The target was a sugar phosphate isomerase/epimerase family protein from Rhodobacterales.

Target sequence: MTRSLSLAHLTFLHLSPRKLIHLAANSGFDAVGLRLTAVNDTTPSYPLMDDPGMMADTLGALLDTGIRVSDIEFVRLTPDFNPSAMAPFLEAGAKLGARYIVTAPYDTNLDRLSQNLARFAEIAAAYHLSPVLEFFPWTTVPNLSSALKIVDKTARDDISVLLDTLHFDRSDSSLKDIVGAPASRFPFLHLCDAEVPPIYGERAAAHCPRGTLDTG

Starting minibinder sequence: QDFPFIQLARLRVRDDPDPDDDDSFFFAALVLSSGGGRQIITVTIRYKKTGGERYIREIILEFVEDDNGRFVLVRVRTVTFPDPDADDDD

The predicted pose of the binder on its target:
């Protein structure tokens, strides 16, 4: 299986989709992730489902460069999440040729979270899109083990977990969880390269797997 | 066991890219090395901030084959160093 290098929109979030795609093409990338909906009210997003002109610009850039869309972002799975209302988002993803939808666990009722994720995956499958669940320490799905339990509870094989390189920084559980899970649960690896000064100690460990940052 | 996409998310190579800025650049490449039940993926980022020096950042992923023939990520390292070829490109 070949591996593709993708540039997440978050890395250069102030760029329009067209500019991001051209940057990716000129910078050695094969694909981009596109932020269609915001994480919160204070960050940019590019709602291509609501802006036909921007969609046309984006499709033109994809055609001109050969860049692919690995994922569309960002779906918050909140208590009031309505999977049936997501058709415009999913249609935009299908137009872009995207494969994955980045989702986040913002519902503290874990049974409802899993049920909504399962229903969302069912609806998304008609568009050839698959949810990838992130986990965050400040949510009720704070680690890889918790995310895998949520995904396994859906009883679906087309929902995955977003694995990022910081899973290894605290060392004592993340490798075992990866080995014990089907490979199909990990279509995505995020390289998160947080800013770290040249230092020794625990602060550097928070930004690197295995507790050490090499700075050259 | 396979990660069809390796995605760069949140990099400290520049704050706001400007494709019209002739004094800065950002370039990434992926190199795979395999052998002996081990795969090494190196994502190399060559960059220069405006008014700054040229650097290379390497993000190195090491995978080891398990008893079922599946590759499992066992190490991630990041190394940043000055670009040794900065003068060769004119």
């Amino acid at each position: 299986m070949t591996r593709s290098l993708s540039l997440a929109h978050l890395t250069f979030l102030h760029l329009s989709p067209r500019k991001l795609i051209h940057l990716a093409a000129n910078s050695g990338f094969d694909a981009v992730g596109l932020r269609l909906t915001a994480v919160n009210d204070t960050t940019p997003s590019y709602p291509l489902m609501d802006d036909p002109g921007m969609m046309a610009d984006t499709l033109g850039a994809l055609l001109d460069t050969g860049i692919r869309v690995s994922d569309i972002e960002f779906v918050r799975l909140t208590p009031d999440f309505n999977p049936s209302a997501m058709a415009p988002f999913l249609e935009a993803g299908a137009k872009l040729g995207a494969r994955y939808i980045v989702t986040a666990p913002y519902d503290t009722n874990l049974d409802r979270l899993s049920q909504n994720l399962a229903r969302f995956a069912e609806i998304a499958a008609a568009y050839h899109l698959s949810p990838v669940l992130e986990f965050f320490p400040w949510t009720t799905v704070p680690n890889l083990s918790s995310a895998l339990k949520i995904v396994d509870k859906t009883a679906r094989d087309d929902i995955s977990v977003l694995l990022d390189t910081l899973h290894f920084d605290r060392s004592d559980s993340s490798l075992k969880d990866i080995v014990g899970a089907p490979a199909s649960r990990f279509p995505f690896l995020h390289l998160c390269d947080a800013e770290v000064p040249p230092i020794y100690g625990e602060r550097a460990a928070a930004h690197c797997p295995r507790g050490t940052l090499d700075t050259g | 066991q396979d990660f069809p996409f390796i995605q760069l998310a949140r990099l400290r190579v520049r704050d706001d890219p400007d494709p019209d800025d002739d004094d800065s650049f950002f370039f990434a490449a992926l190199v795979l090395s395999s052998g002996g039940g081990r795969q090494i993926i190196t994502v190399t980022i060559r960059y220069k901030k405006t008014g700054g020096e040229r650097y290379i950042r390497e993000i190195i992923l090491e995978f080891v084959e398990d008893d079922n023939g599946r590759f499992v990520l066992v190490r991630v390292r990041t190394v940043t160093f000055p670009d040794p070829d900065a003068d060769d490109d004119d």

All structures and binding outcomes described here were computed, and none was checked by experiment.

## Mutant 1: Q7F/F26Y/L30P

For the binder mutations Q7F/F26Y/L30P, the prediction was a large drop in binding. The mutant could not be placed reliably on the target. In the starting design, Q7 in the binder's first strand hydrogen-bonded to target S6, D71 and H190, which a phenylalanine side chain cannot do. Binder F26, in a loop, lay against target F12, S27 and F29, and L30 in the second strand touched target L5. Burying a new hydroxyl or putting proline into a strand could also have been costly, so the cause remained open. The starting design stayed as the parent sequence.

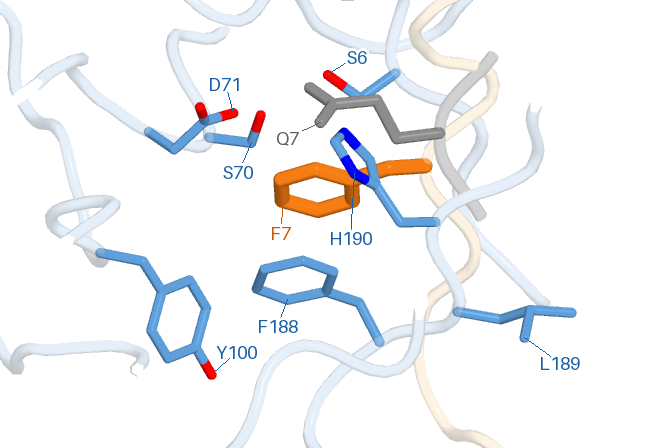
Q7F near target S6, D71 and H190, with the old side chain in gray, the new one in orange and target residues in blue. Only one of the repeated predictions is pictured each time, with dashes for its possible hydrogen bonds; the text counts only contacts that most of the models share.

## Mutant 2: D2N/V74T

With D2N/V74T, binding was expected to be better. Binder D2, near the N terminus, had touched target M1 and formed a salt bridge with target R3. The neutral N2 instead made a backbone hydrogen bond to target R3 and rested on target A183, so the salt bridge appeared dispensable. Position 74, in the binder's fifth strand, only grazed target L175 with either side chain. Elsewhere, binder L8 gained packing against target T11, while binder R10 lost its hydrogen bond to that residue. Neither mutation could be credited alone, and both entered the parent sequence.

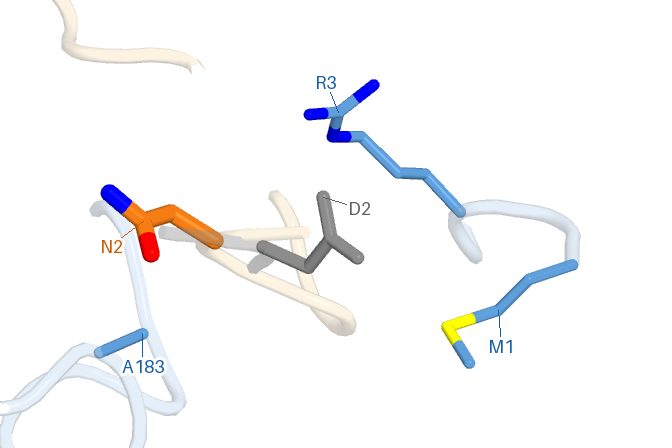
D2N beside target M1, R3 and A183.

## Mutant 3: V43Y

Introducing V43Y lowered predicted binding sharply. V43, in the binder's third strand, had nestled against target L5 and L191, and with tyrosine there no dependable complex emerged. A compact, branched side chain suits a space between leucines, whereas a long aromatic ring with a polar tip probably did not fit. Valine was retained.

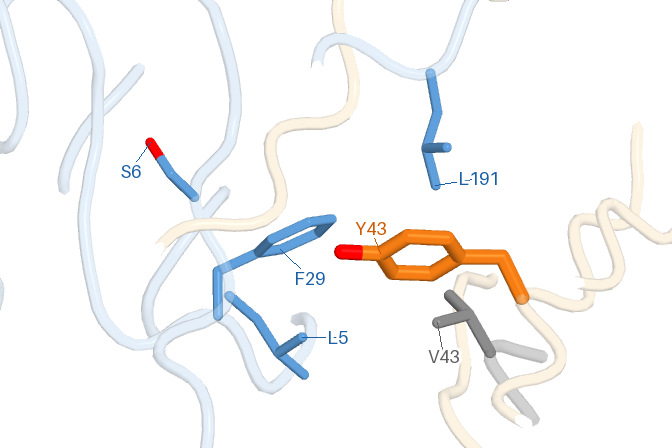
V43Y among target L5, F29 and L191.

## Mutant 4: Q1M/F5N/A28L

The computed call for Q1M/F5N/A28L was that binding fell steeply. No convincing arrangement of the chains was found. In the parent sequence, binder Q1 touched target M1 and R3. Binder F5, in the first strand, set its ring against target S4, S70, Y100 and F188, while its backbone paired with target P187 and L189. Binder A28, in the second strand, was backbone-bonded to target S27 and close to target F29, where leucine may have been crowded. The loss could not be assigned to any one mutation, and the set was discarded.

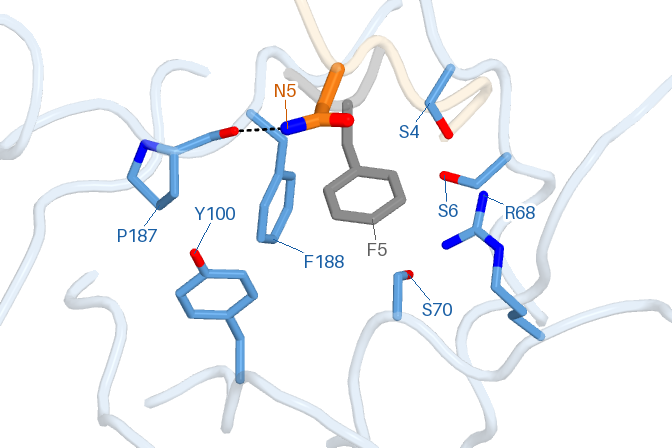
F5N with target S4, S70, Y100 and F188.

## Mutant 5: R10G

Once R10G was made, the modelled binding was better. R10, in the loop after the binder's first strand, had packed against target D193 and bonded to its backbone, but formed no salt bridge. G10 made a backbone hydrogen bond to target T11, while binder A9 lost one. Farther away, binder F3 reached target I178 and binder F63 reached target R3. Glycine allows backbone angles that other residues disfavor, which may have helped the chain turn out of the strand. R10G joined the parent sequence.

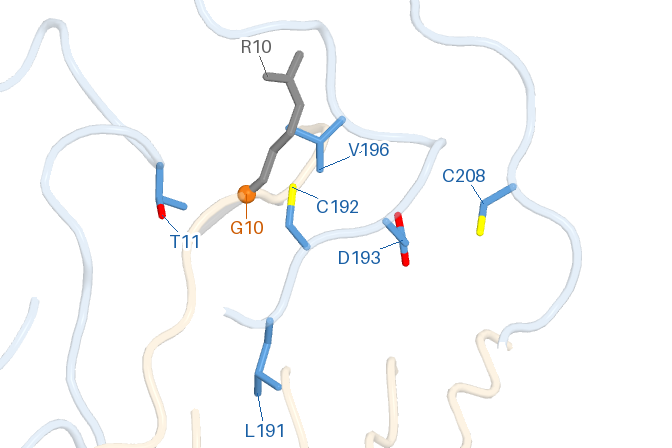
R10G near target T11, L191 and D193.

## Mutant 6: L30V/T80V

Introducing L30V/T80V greatly reduced predicted binding. Binder V30 still touched target L5, as leucine had. T80, in the binder's fifth strand, had only brushed target E195, and V80 held no lasting contact. Binder F26 lost its packing on target L7, and binder D20 switched its salt bridge from target K19 to R18. The shorter valine may have filled the space beside target L5 less well, but these modest changes did not explain so large a loss. Neither mutation was kept.

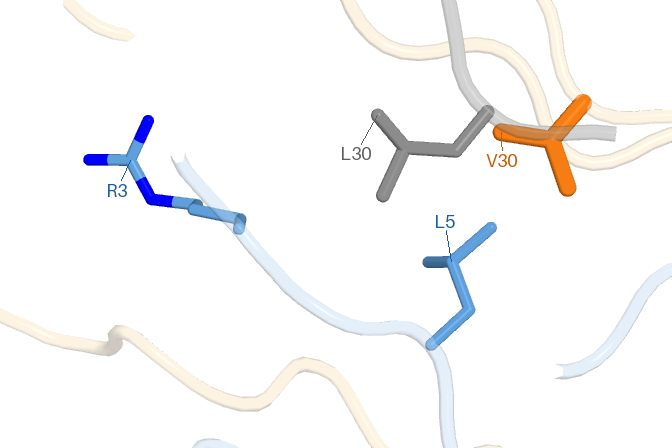
L30V next to target R3 and L5.

## Mutant 7: L8F

For L8F, the prediction was that binding went down markedly. Binder L8, at the end of the first strand, paired with the backbone of target S6 and A8 and packed against target L7, T11 and F29. F8 preserved the backbone bonds and the contacts with target T11 and F29, but no longer packed on target L7. Binder V13 also left target F12, although binder T80 gained a hydrogen bond to target E195. The site seemed to need leucine's shape, which a flat, rigid ring could not reproduce. Leucine stayed.

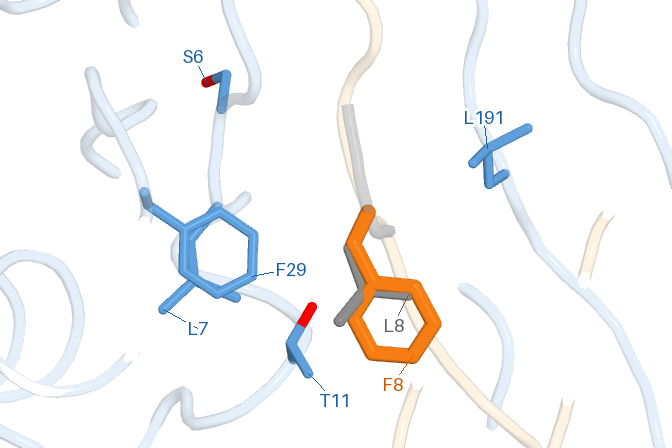
L8F amid target L7, T11 and F29.

## Mutant 8: P19S/A28G/R75W

With P19S/A28G/R75W, binding was expected to be much poorer. The binder shifted on the target. Its loop residue P19 had rested on target K19, H22 and L23 in a helix, whereas S19 found no stable partner. Binder G28 lost alanine's backbone bond to target S27 and barely reached target F29. In the binder's fifth strand, R75 had been marginal to the interface, and W75 made no persistent contact. Proline and alanine both restrain a backbone, so added flexibility may have compounded the lost packing. The parent sequence was unchanged.

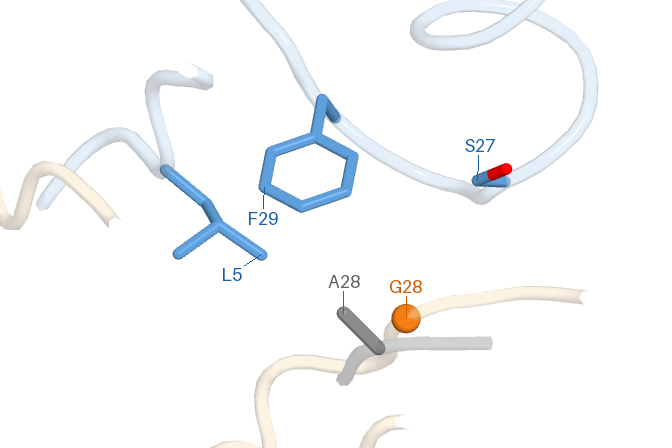
A28G beside target L5, S27 and F29.

## Mutant 9: I6M/Q7N

Introducing I6M/Q7N weakened predicted binding severely. These binder residues had anchored the first strand between target segments, I6 pairing with the backbone of target S4 and S6, and Q7 with that of target L189 and L191. In the displaced mutant, M6 touched only target R3, and N7 bonded to the backbone of target S4 instead. Glutamine's hydrogen bonds to target S6, D71 and H190 were gone. Asparagine may have been too short to reach them, and methionine lacks the branching that favors a strand, but the effects were not separated. Both mutations were dropped.

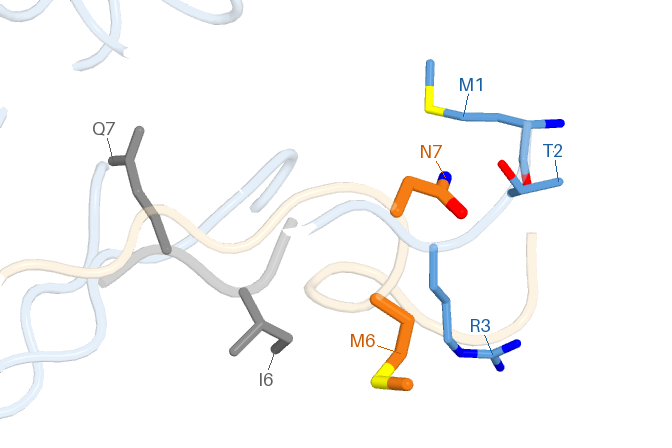
Q7N and I6M near target M1, T2 and R3, with the old binder laid onto the new pose.

## Mutant 10: P19Q/R57G

The computed call for P19Q/R57G was a large fall in binding. The model gave no trustworthy complex. Glutamine replaced the binder proline that had sat against target K19, H22 and L23. Glycine removed R57, in the binder's fourth strand, which had formed salt bridges with target D193 and E195. Losing the positive charge opposite this acidic loop was a plausible cause, as were a destabilized strand and a looser binder loop. This mutant was set aside.

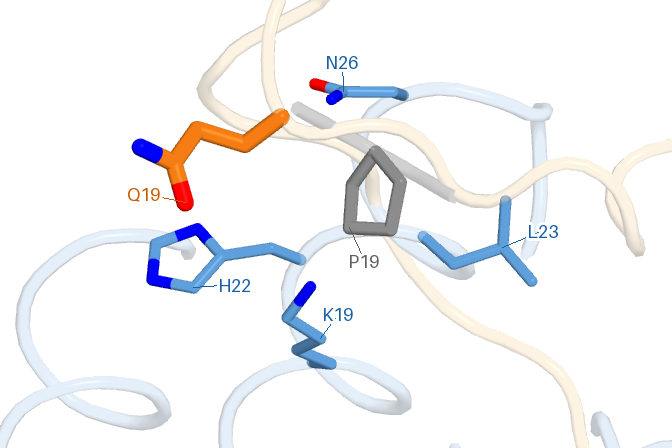
P19Q by target K19, H22 and L23, with the mutant laid onto the earlier design's pose.

## Mutant 11: L11W

When L11W was made, the modelled binding was poorer. The binder's loop residue L11 had only skimmed target T11 and F12, whereas W11 packed on both and on target D193. However, binder G10 lost its hydrogen bond to target T11, and binder F26 lost contact with target L7. The bulky indole may have made its new contacts by disturbing its neighbors, so a larger footprint brought no benefit. It was not carried forward.

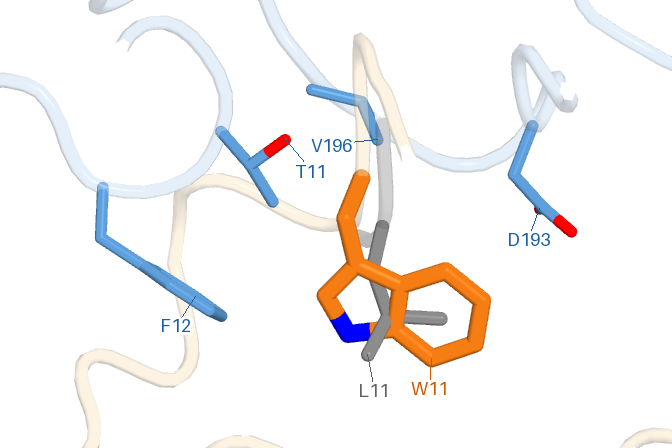
L11W against target T11, F12 and D193.

## Mutant 12: F26P

Introducing F26P cut predicted binding substantially. Binder F26 had filled a largely hydrophobic patch formed by target L7, F12, L23, S27 and F29. P26 kept the backbone hydrogen bond to target S27 but packed only on target F12. Binder F25 moved against target L23, while binder D16 lost its contact with target F12. Proline was probably too small to span the patch, and phenylalanine remained in the parent sequence.

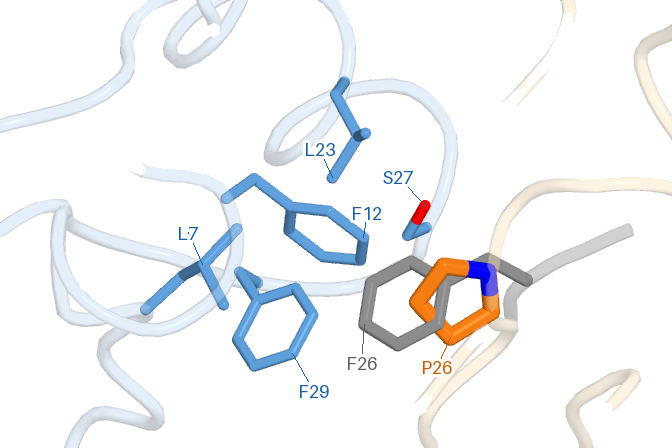
F26P facing target L7, F12, L23 and F29.

## Mutant 13: L8Q/I41Q/F63W

For L8Q/I41Q/F63W, the prediction was that binding dropped a long way. Binder Q8 retained the backbone bonds and still touched target L7 and F29, but stopped packing on target T11. In the binder's third strand, Q41 exchanged isoleucine's packing on target R3 for a hydrogen bond. In the fourth, W63 lay against that arginine as phenylalanine had, while binder Q1 lost its hold on it. A polar amide in the hydrophobic site at position 8 may have been costly, consistent with the preference for leucine suggested by L8F, though the other mutations could have contributed. None was adopted.

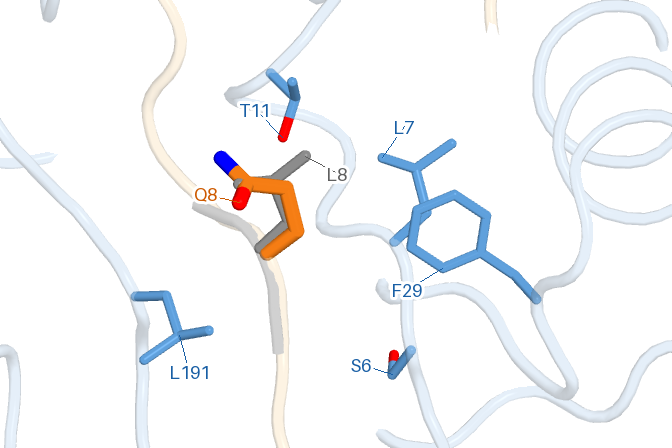
L8Q with target L7, T11 and F29.

## Mutant 14: F5N/Q39E/T78F

With F5N/Q39E/T78F, binding was expected to be better. Binder N5 gave up the ring's packing on target S4, S70 and Y100 but hydrogen-bonded to target S4 and S6, keeping the backbone pairing and the contact with target F188. In the binder's third strand, E39 turned a hydrogen bond to target R3 into a salt bridge. In the fifth, T78 had hardly touched target R210 and G211, whereas F78 packed against target T165, C192 and D193. Binder Q7 also gained a hydrogen bond to target S70.

Each change made chemical sense, but none was tested alone. F5N had also appeared in mutant 4, so that loss probably arose from its companion mutations or their combination with it. All three mutations entered the parent sequence.

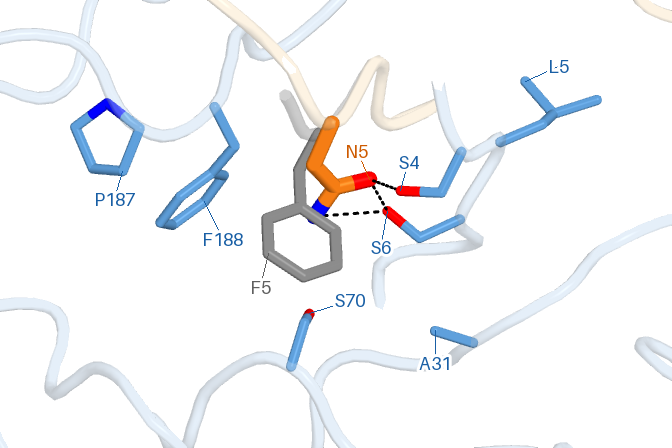
F5N near target S4, S6 and F188.

## Mutant 15: D16E/P19F/T74V

Introducing D16E/P19F/T74V lowered predicted binding. In the binder's long loop, E16 kept aspartate's contact with target F12 but lost target L15. Binder F19 left target K19 and H22 and packed on target F12, L15 and L23. Meanwhile binder P17 lost target L23, and binder D18 lost its salt bridge with target K19, suggesting that the loop had rearranged. The return to valine at binder position 74 left its faint contact with target L175 unchanged. Every replacement of P19 had fared worse, although always alongside other mutations. The parent sequence was retained.

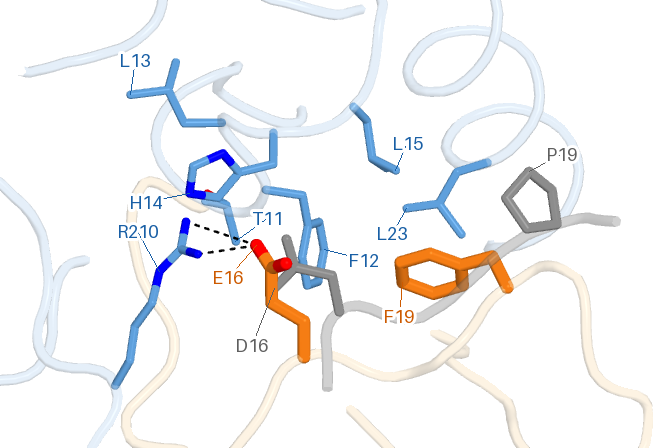
P19F and D16E near target F12, L15 and L23, with the old binder laid onto the new pose.

## Mutant 16: N2E/R57Y/F78Q

The computed call for N2E/R57Y/F78Q was that binding was far down. The mutant had no reliable placement. Binder N2 had touched target A183, binder R57 had formed salt bridges with target D193 and E195, and binder F78 had covered target T165, C192 and D193. Tyrosine, like glycine earlier, could not supply the charge at position 57, and glutamine removed the aromatic surface next to it. Their joint loss may have loosened this side of the interface, though a role for N2E was not excluded. The mutations were rejected.

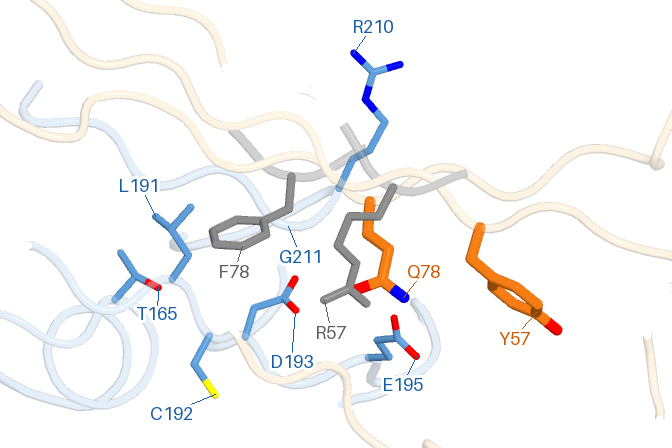
F78Q and R57Y near target T165, C192, D193 and E195, with the mutant laid onto the earlier design's pose.

## What the predictions favored

The best design was mutant 14, which carried D2N/F5N/R10G/Q39E/V74T/T78F. It had a confidently modelled interface and was predicted to bind far better than the starting design.

Final sequence: QNFPNIQLAGLRVRDDPDPDDDDSFFFAALVLSSGGGREIITVTIRYKKTGGERYIREIILEFVEDDNGRFVLTRVRFVTFPDPDADDDD

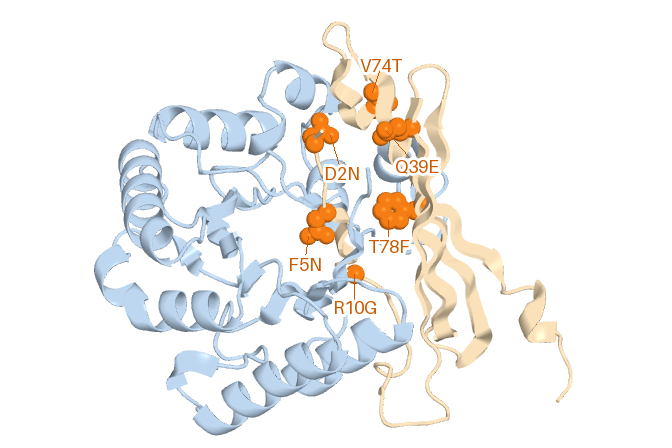
The whole final complex, with the target in pale blue, the binder in pale orange and the side chains that differ from the start as orange spheres.

The predictions favored a binder strand, positions 5 to 8, paired on one side with target S4 to A8 and on the other with target P187 to L191. Along it, they favored a branched hydrophobic residue at 6, glutamine at 7 to reach target S6, S70, D71 and H190, and leucine at 8, with glycine following at 10. Asparagine suited the serines near position 5, at least in the company of E39 and F78.

Around this strand, the preferred hydrophobic residues matched their spaces: compact V43 between target L5 and L191, L30 on target L5, small A28 beside target F29, aromatic F26 across the patch around target F12, and aromatic F78 near target C192. Binder P19 against the target helix, E39 opposite target R3, and R57 opposite target D193 and E195 completed the favored set, though the evidence for these, and for positions 6, 7, 28, 30 and 78, came from combined mutations.

The predictions most clearly disfavored aromatic bulk at binder positions 8, 11 and 43 and proline in place of the ring at 26. They also argued against disturbing the central strand pairing or removing the positive charge that faced the target's acidic loop.